The binder in this study covers the β-sheet face of an RNA recognition motif (RRM) from human Nucleolysin TIAR, a surface of exposed aromatic rings bordered by mostly basic side chains.

Target sequence: CTVYCGGIASGLTDQLMRQTFSPFGQIMEIRVFPEKGYSFVRFSTHESAAHAIVSVNGTTIEGHVVKCYWGKE

Starting binder, a 123-residue nanobody: QLQLQESGPGLVKPSETLSLTCTVSGGSDSGGNYFLGWIRQPPGKGLEWIGHIFNGRPPFYNPSLENRVTISVDTSKNQFSLKLSSVTAADTAVYYCAREDVDIGRGKETMVRGQGTLVTVSS

Backbone model:
Amino acid sequence: CTVYCGGIASGLTDQLMRQTFSPFGQIMEIRVFPEKGYSFVRFSTHESAAHAIVSVNGTTIEGHVVKCYWGKE
Amino acid sequence: QLQLQESGPGLVKPSETLSLTCTVSGGSDSGGNYFLGWIRQPPGKGLEWIGHIFNGRPPFYNPSLENRVTISVDTSKNQFSLKLSSVTAADTAVYYCAREDVDIGRGKETMVRGQGTLVTVSS
């Protein structure tokens, strides 16, 4: 149920990740690493996480093309 | 017990390719979320992330370097590498390889970094 979201070298915040990923389902946890430009987003269901990955991977956030992959749980 | 060691030439001529290898030894680890990456620190300046690989996925690079950098992994040798092409004096820095393990469920991060190796670009 965990999504890795990387490639945001600046402007990465918890609020940005919630705004980006909340349309795809209920978020259980967000871990943001602003100095490294990535975050992890854990959804309540695998379906929500899968939808988020497909929808967000390759899009532009804060001027950066982001990468989304499955995180291991 | 997990240990990382950088190796490679300490002197590189301008316009050539900087090439470093990181050897991972010690601990055994099977699978959580982890990053393999490179960072550097130019003299008198702060740390700069060069790039990382998450769980064996394609590399992700610092946008300021992405057109000159390649990070690759050789799992059979427990090594990963950095190549930085077309170097200039601005690329002189102490280079570190790093592995960061992240346990999202417990909110725990563990980073292991090599001791660093100075690479000087000299005309």

Numbering is sequential along each chain and follows no antibody scheme. The target's strands present Y4, F33, Y38, F40 and Y69 alongside R31 and K67, while its loops add G7, E35, K36 and K72. All structures and outcomes here are computed predictions, unverified by experiment.

Round 1 makes F35→I, R57→G and E109→S in the starting binder, which has no reliable pose and so no assignable contacts. Would these mutations change predicted binding?

Result: Yes, it weakens. The variant also lacks a reliable pose, so contacts cannot explain the loss. The start remains the running best.

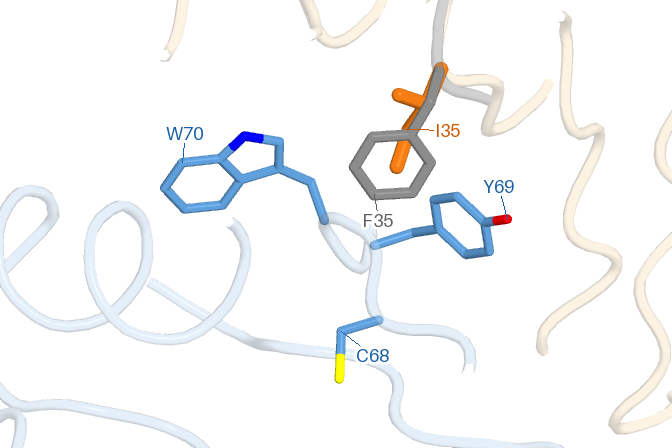
F35→I near target C68, Y69 and W70, with the old binder laid onto the new pose (old side chain gray, new orange, target residues blue). In every panel, a dashed line is a polar contact in that particular model; the text goes by what most predictions agree on, which may be fewer bonds.

Round 2 makes I104→R in CDR3, where the isoleucine's partners are unknown. Is predicted binding weaker or stronger?

Result: Weaker. No dependable pose emerges to show why, and the mutation is dropped.

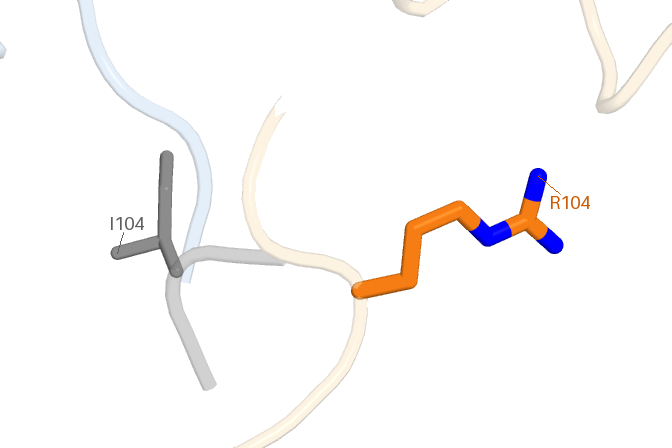
I104→R, with the old binder laid onto the new pose and no target residue close enough to draw.

Round 3 makes F60→Q in CDR2 and I104→L in CDR3, again without known contacts. Would they tighten or loosen the modelled grip?

Result: Tighten it, and both enter the running best. A pose now appears. Binder Q60 hydrogen-bonds to target Y4 and lies against it and K67. Binder L104 rests on target R31 and F40, with a backbone hydrogen bond to R31. Either mutation could be responsible.

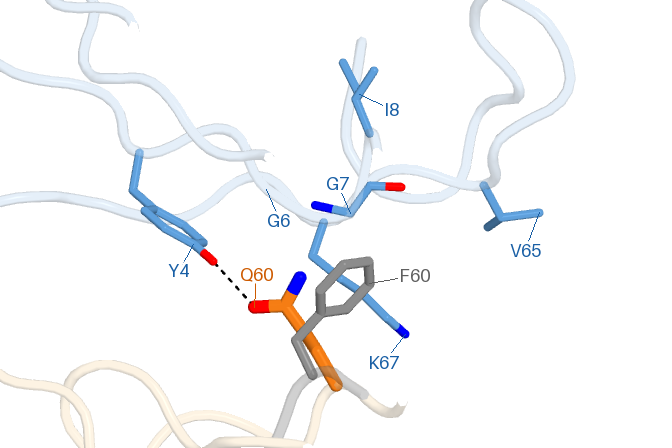
F60→Q among target Y4, G6, G7 and K67.

Round 4 makes N33→V, F54→R and G105→V. Binder N33 touches target F40 and K72, hydrogen-bonding to the latter's backbone. Binder F54 sits against target Y4, F40 and Y69, and binder G105 grazes target E73. What is the predicted impact on binding?

Result: Strongly negative, and the set is dropped. The pose becomes uncertain. Putting a charge in place of a ring among aromatics is a plausible cause, though no mutation is isolated.

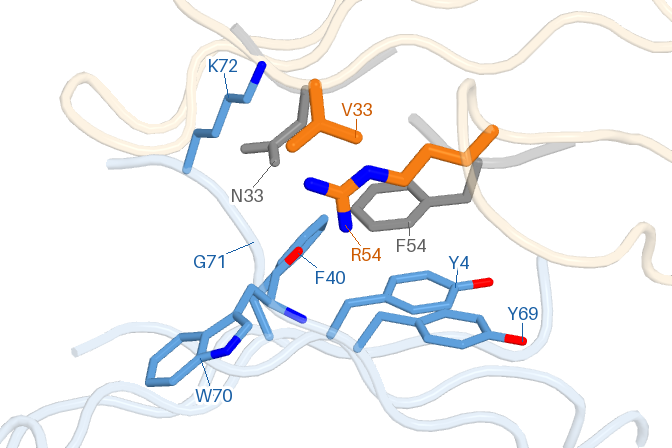
F54→R and N33→V near target Y4, F40, Y69 and K72, with the variant laid onto the earlier pose.

Round 5 makes H52→V and F54→V in CDR2. Binder H52 only brushes target Y4, while binder F54 meets the target's aromatic cluster. Is the variant expected to bind more or less avidly?

Result: Far less avidly, it seems, and neither is kept. No reliable pose remains. Valine may be too short to replace the ring at 54, although losing the histidine could also matter.

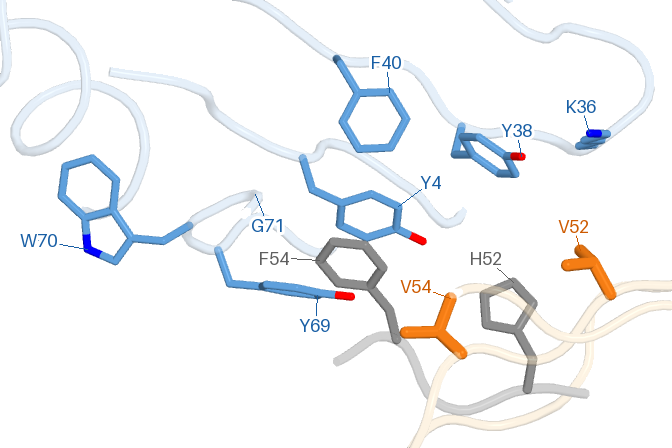
F54→V and H52→V near target Y4, Y38, F40 and Y69.

Round 6 makes F35→R, G105→A and G107→P. In CDR1, F35 lies against target Y4 and Y38, while the CDR3 glycines skim target E73 and R31, respectively. Would predicted binding differ from the running best?

Result: Yes, it is much weaker, and all three are discarded. The binder can no longer be placed with confidence, perhaps because aromatic packing is lost or CDR3 is stiffened.

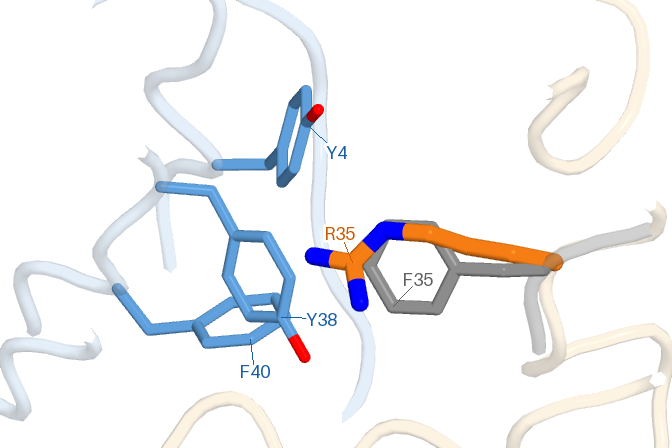
F35→R near target Y4, Y38 and F40, with the variant laid onto the earlier pose.

Round 7 makes N55→G and R57→Q in CDR2. Binder N55 lightly touches target W70 and K72, and binder R57 leans on target Y69. Weaker or stronger, as modelled?

Result: Much weaker, so neither stays. The pose is again uncertain. The modest old contacts hardly explain so large a loss, though glycine might make the loop too flexible.

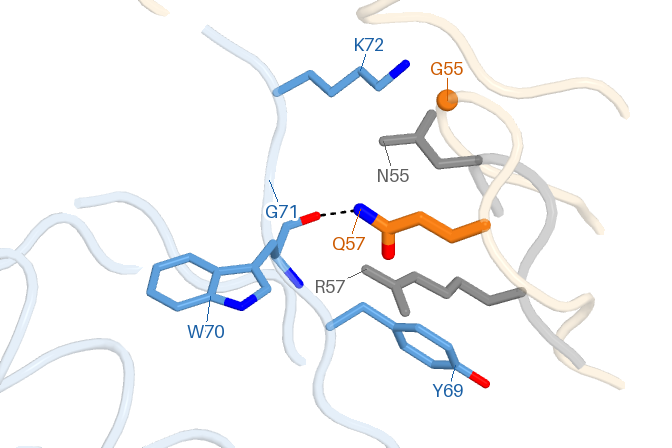
R57→Q and N55→G beside target Y69, W70, G71 and K72.

Round 8 makes P58→V, replacing a CDR2 proline that rests on target Y69. Would it tighten or loosen the predicted grip?

Result: Tighten it, and V58 joins the running best. The valine reaches target Y4 and K67 as well as Y69. New hydrogen bonds link the binder's P59 backbone to target K67, and binder Q60 to the target's G7 backbone, while binder F54 leaves target Y69. Removing proline's constraint probably lets CDR2 settle against the sheet.

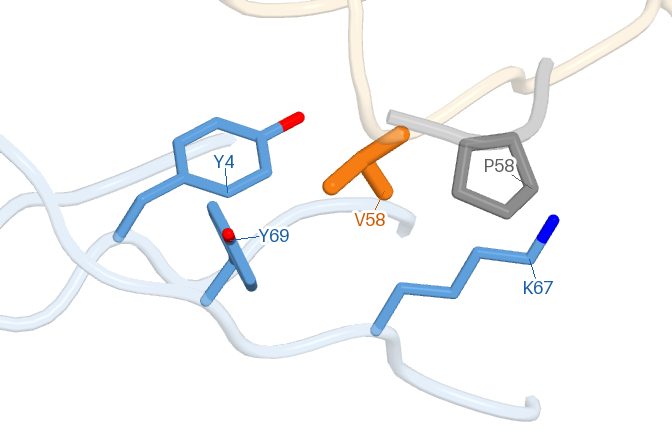
P58→V with target Y4, K67 and Y69.

Round 9 makes R57→E, P59→T and L104→I. The old residues contact target Y69, K67, and the R31 and F40 pair, respectively. How would you describe the computed impact on binding?

Result: Negative, most likely, and none is kept. Those contacts persist and others appear, including hydrogen bonds from binder Q60 to target Y4 and G6, so the contacts do not explain the loss.

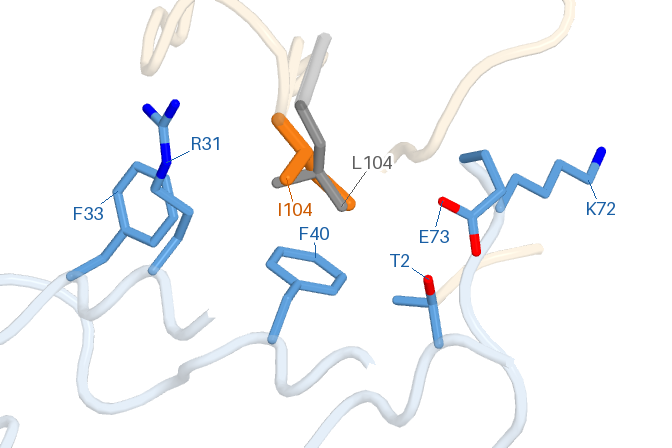
L104→I near target R31, F33 and F40.

Round 10 makes P59→T alone, where the binder's backbone hydrogen-bonds to target K67. Is binding predicted to be more or less avid?

Result: Apparently neither, and P59 stays. Threonine keeps the bond, presumably because it does not depend on the side chain.

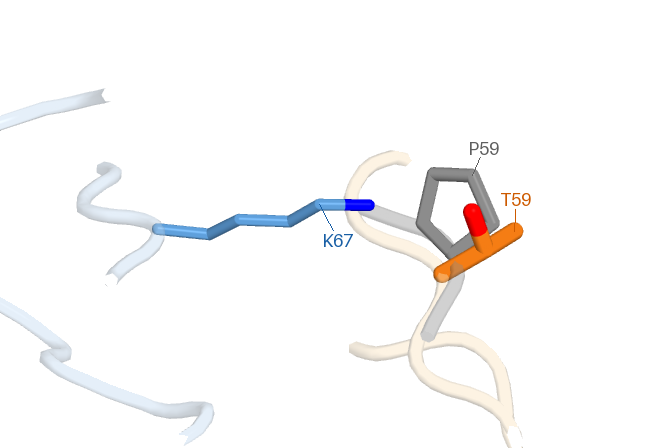
P59→T beside target K67.

Round 11 makes Q60→F and L104→I, restoring two starting residues. Binder Q60 bonds to the target's G7 backbone, and binder L104 contacts target R31 and F40. Would modelled binding change?

Result: Yes, it weakens, so Q60 and L104 remain. Binder F60 lies against target Y4, G6, G7 and K67, but its ring cannot make glutamine's hydrogen bond. Binder I104 keeps leucine's contacts, while binder E100 loses a hydrogen bond to target Y38. The missing bonds may matter, as may isoleucine's different branching.

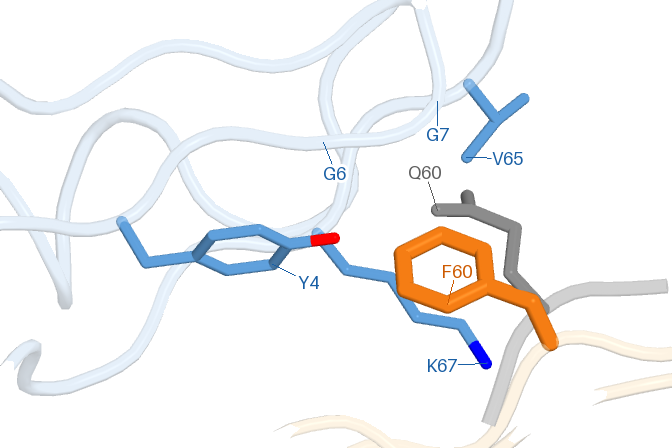
Q60→F among target Y4, G6, G7 and K67.

Round 12 makes G32→Q, R57→I and E109→W, one in each CDR. The glycine grazes target K72, the arginine rests on target Y69, and the glutamate on target F33. Is predicted binding weaker or stronger?

Result: Stronger, and all three enter the running best. Binder W109 spreads across target F33, E35 and K36, while the other two keep their predecessors' contacts. Binder L104 now reaches target F33, and the binder's G105 backbone bonds to target R31. A broad indole plausibly suits this patch, but its contribution is not isolated.

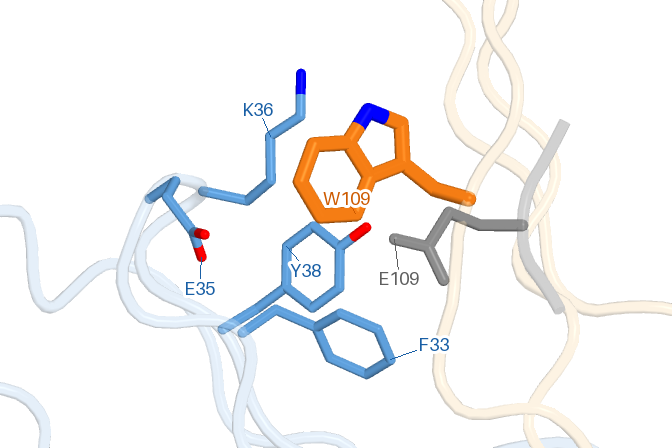
E109→W with target F33, E35, K36 and Y38.

Round 13 makes Q32→G, removing a CDR1 side chain at a position that only brushes target K72. Would the modelled grip tighten or loosen?

Result: Loosen, so Q32 stays. The local contact is unchanged, but binder L104 loses target F33 and binder G105 loses its bond to target R31. Glutamine may help indirectly, by influencing how CDR3 sits.

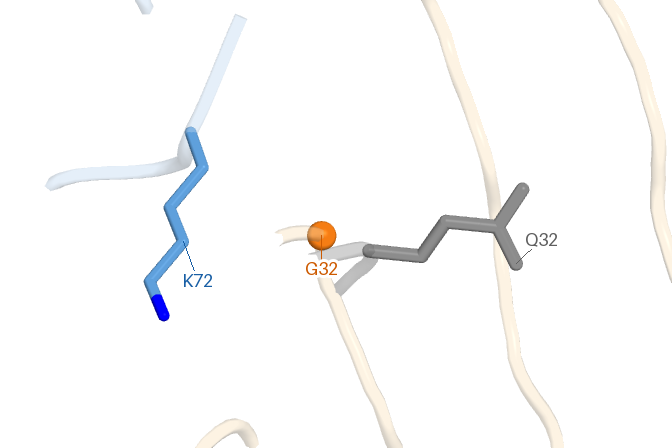
Q32→G beside target K72.

Round 14 makes L36→W, I57→E and P59→T. In CDR1, L36 has no lasting target contact, while binder I57 and P59 engage target Y69 and K67. What impact on binding is predicted?

Result: Strongly negative, and the set is dropped. The three positions keep their contact patterns and binder Q60 gains hydrogen bonds. However, binder L104 and W109 both lose target F33, and binder G105 loses its bond to target R31, suggesting a less well seated CDR3.

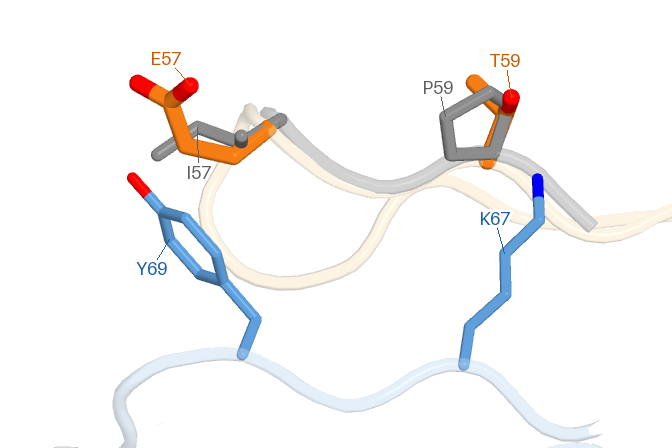
P59→T and I57→E beside target K67 and Y69.

Round 15 makes Q32→G, I57→E and P59→T, at positions next to target K72, Y69 and K67, respectively. Is the variant expected to bind more or less avidly?

Result: Far less avidly, it seems, and none is kept. Contacts shift as in round 14. Since Q32→G alone costs less and P59→T was neutral earlier, I57→E probably adds to the loss. Glutamate still touches target Y69, but a carboxylate likely suits that ring poorly.

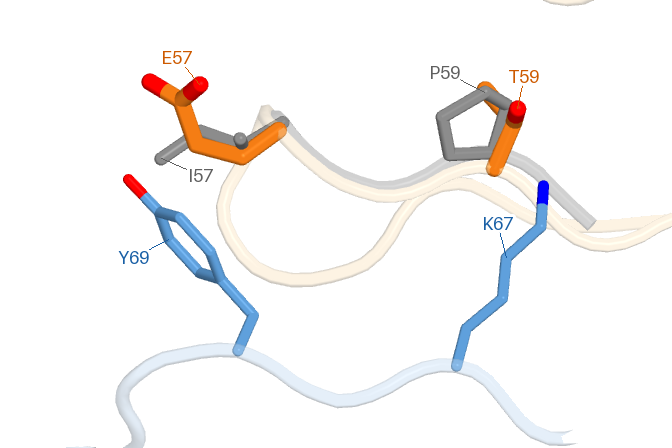
I57→E and P59→T with target Y69 and K67.

Round 16 makes L36→W, at a position without steady target contact, and P59→T, whose backbone bonds to target K67. Would predicted binding differ from the running best?

Result: Yes, it is weaker, and both are dropped. Binder W36 finds no steady partner, and binder T59 keeps the bond. Binder H52 and Q60 gain bonds to target Y4, but the links from binder Q60, L104 and G105 to target G7, F33 and R31, respectively, disappear. The bulky tryptophan may disturb the loops from within. Round 14 differs only by I57→E and fares worse, again implicating glutamate.

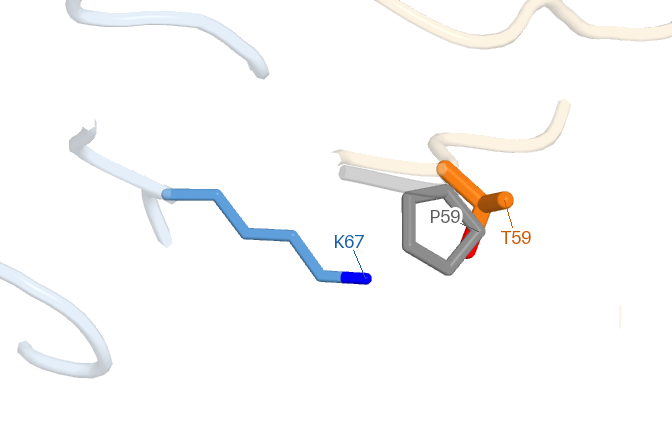
P59→T next to target K67.

The overall best is the round 12 design, carrying G32→Q, R57→I, P58→V, F60→Q, I104→L and E109→W. It is predicted to bind far better than the start, with moderate confidence in its interface.

Final sequence: QLQLQESGPGLVKPSETLSLTCTVSGGSDSGQNYFLGWIRQPPGKGLEWIGHIFNGIVPQYNPSLENRVTISVDTSKNQFSLKLSSVTAADTAVYYCAREDVDLGRGKWTMVRGQGTLVTVSS

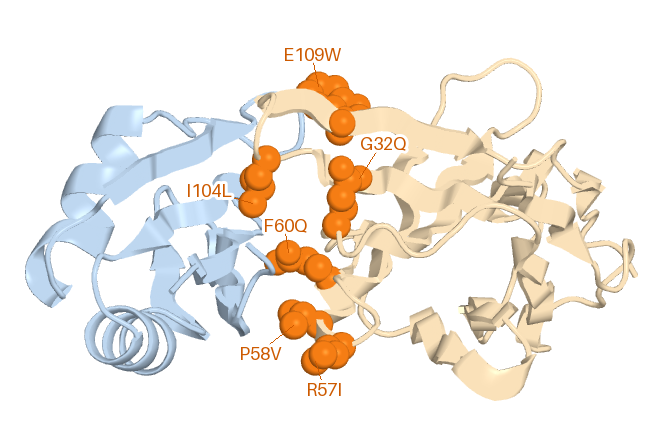
The final complex, with the target pale blue, the binder pale orange and side chains that differ from the start as orange spheres.

The predictions favor a binder that covers this target's aromatic sheet with nonpolar side chains. Binder rings F35 and F54 share target Y4 and reach Y38 and F40, aliphatic binder I57 and V58 cover target Y69, and binder L104 and W109 meet target F33. Polar groups secure the edges: binder N33 and Q60 bond to the target's backbone, binder E100 forms a salt bridge with target K36, and the binder's backbone engages target R31 and K67. Glutamine is favored over glycine at binder position 32, while 59 accepts proline or threonine. The predictions disfavor glutamate at 57, arginine at 104 and probably tryptophan at 36. Replacing the rings at 35 or 54 also looks risky, although that evidence comes only from combined mutations.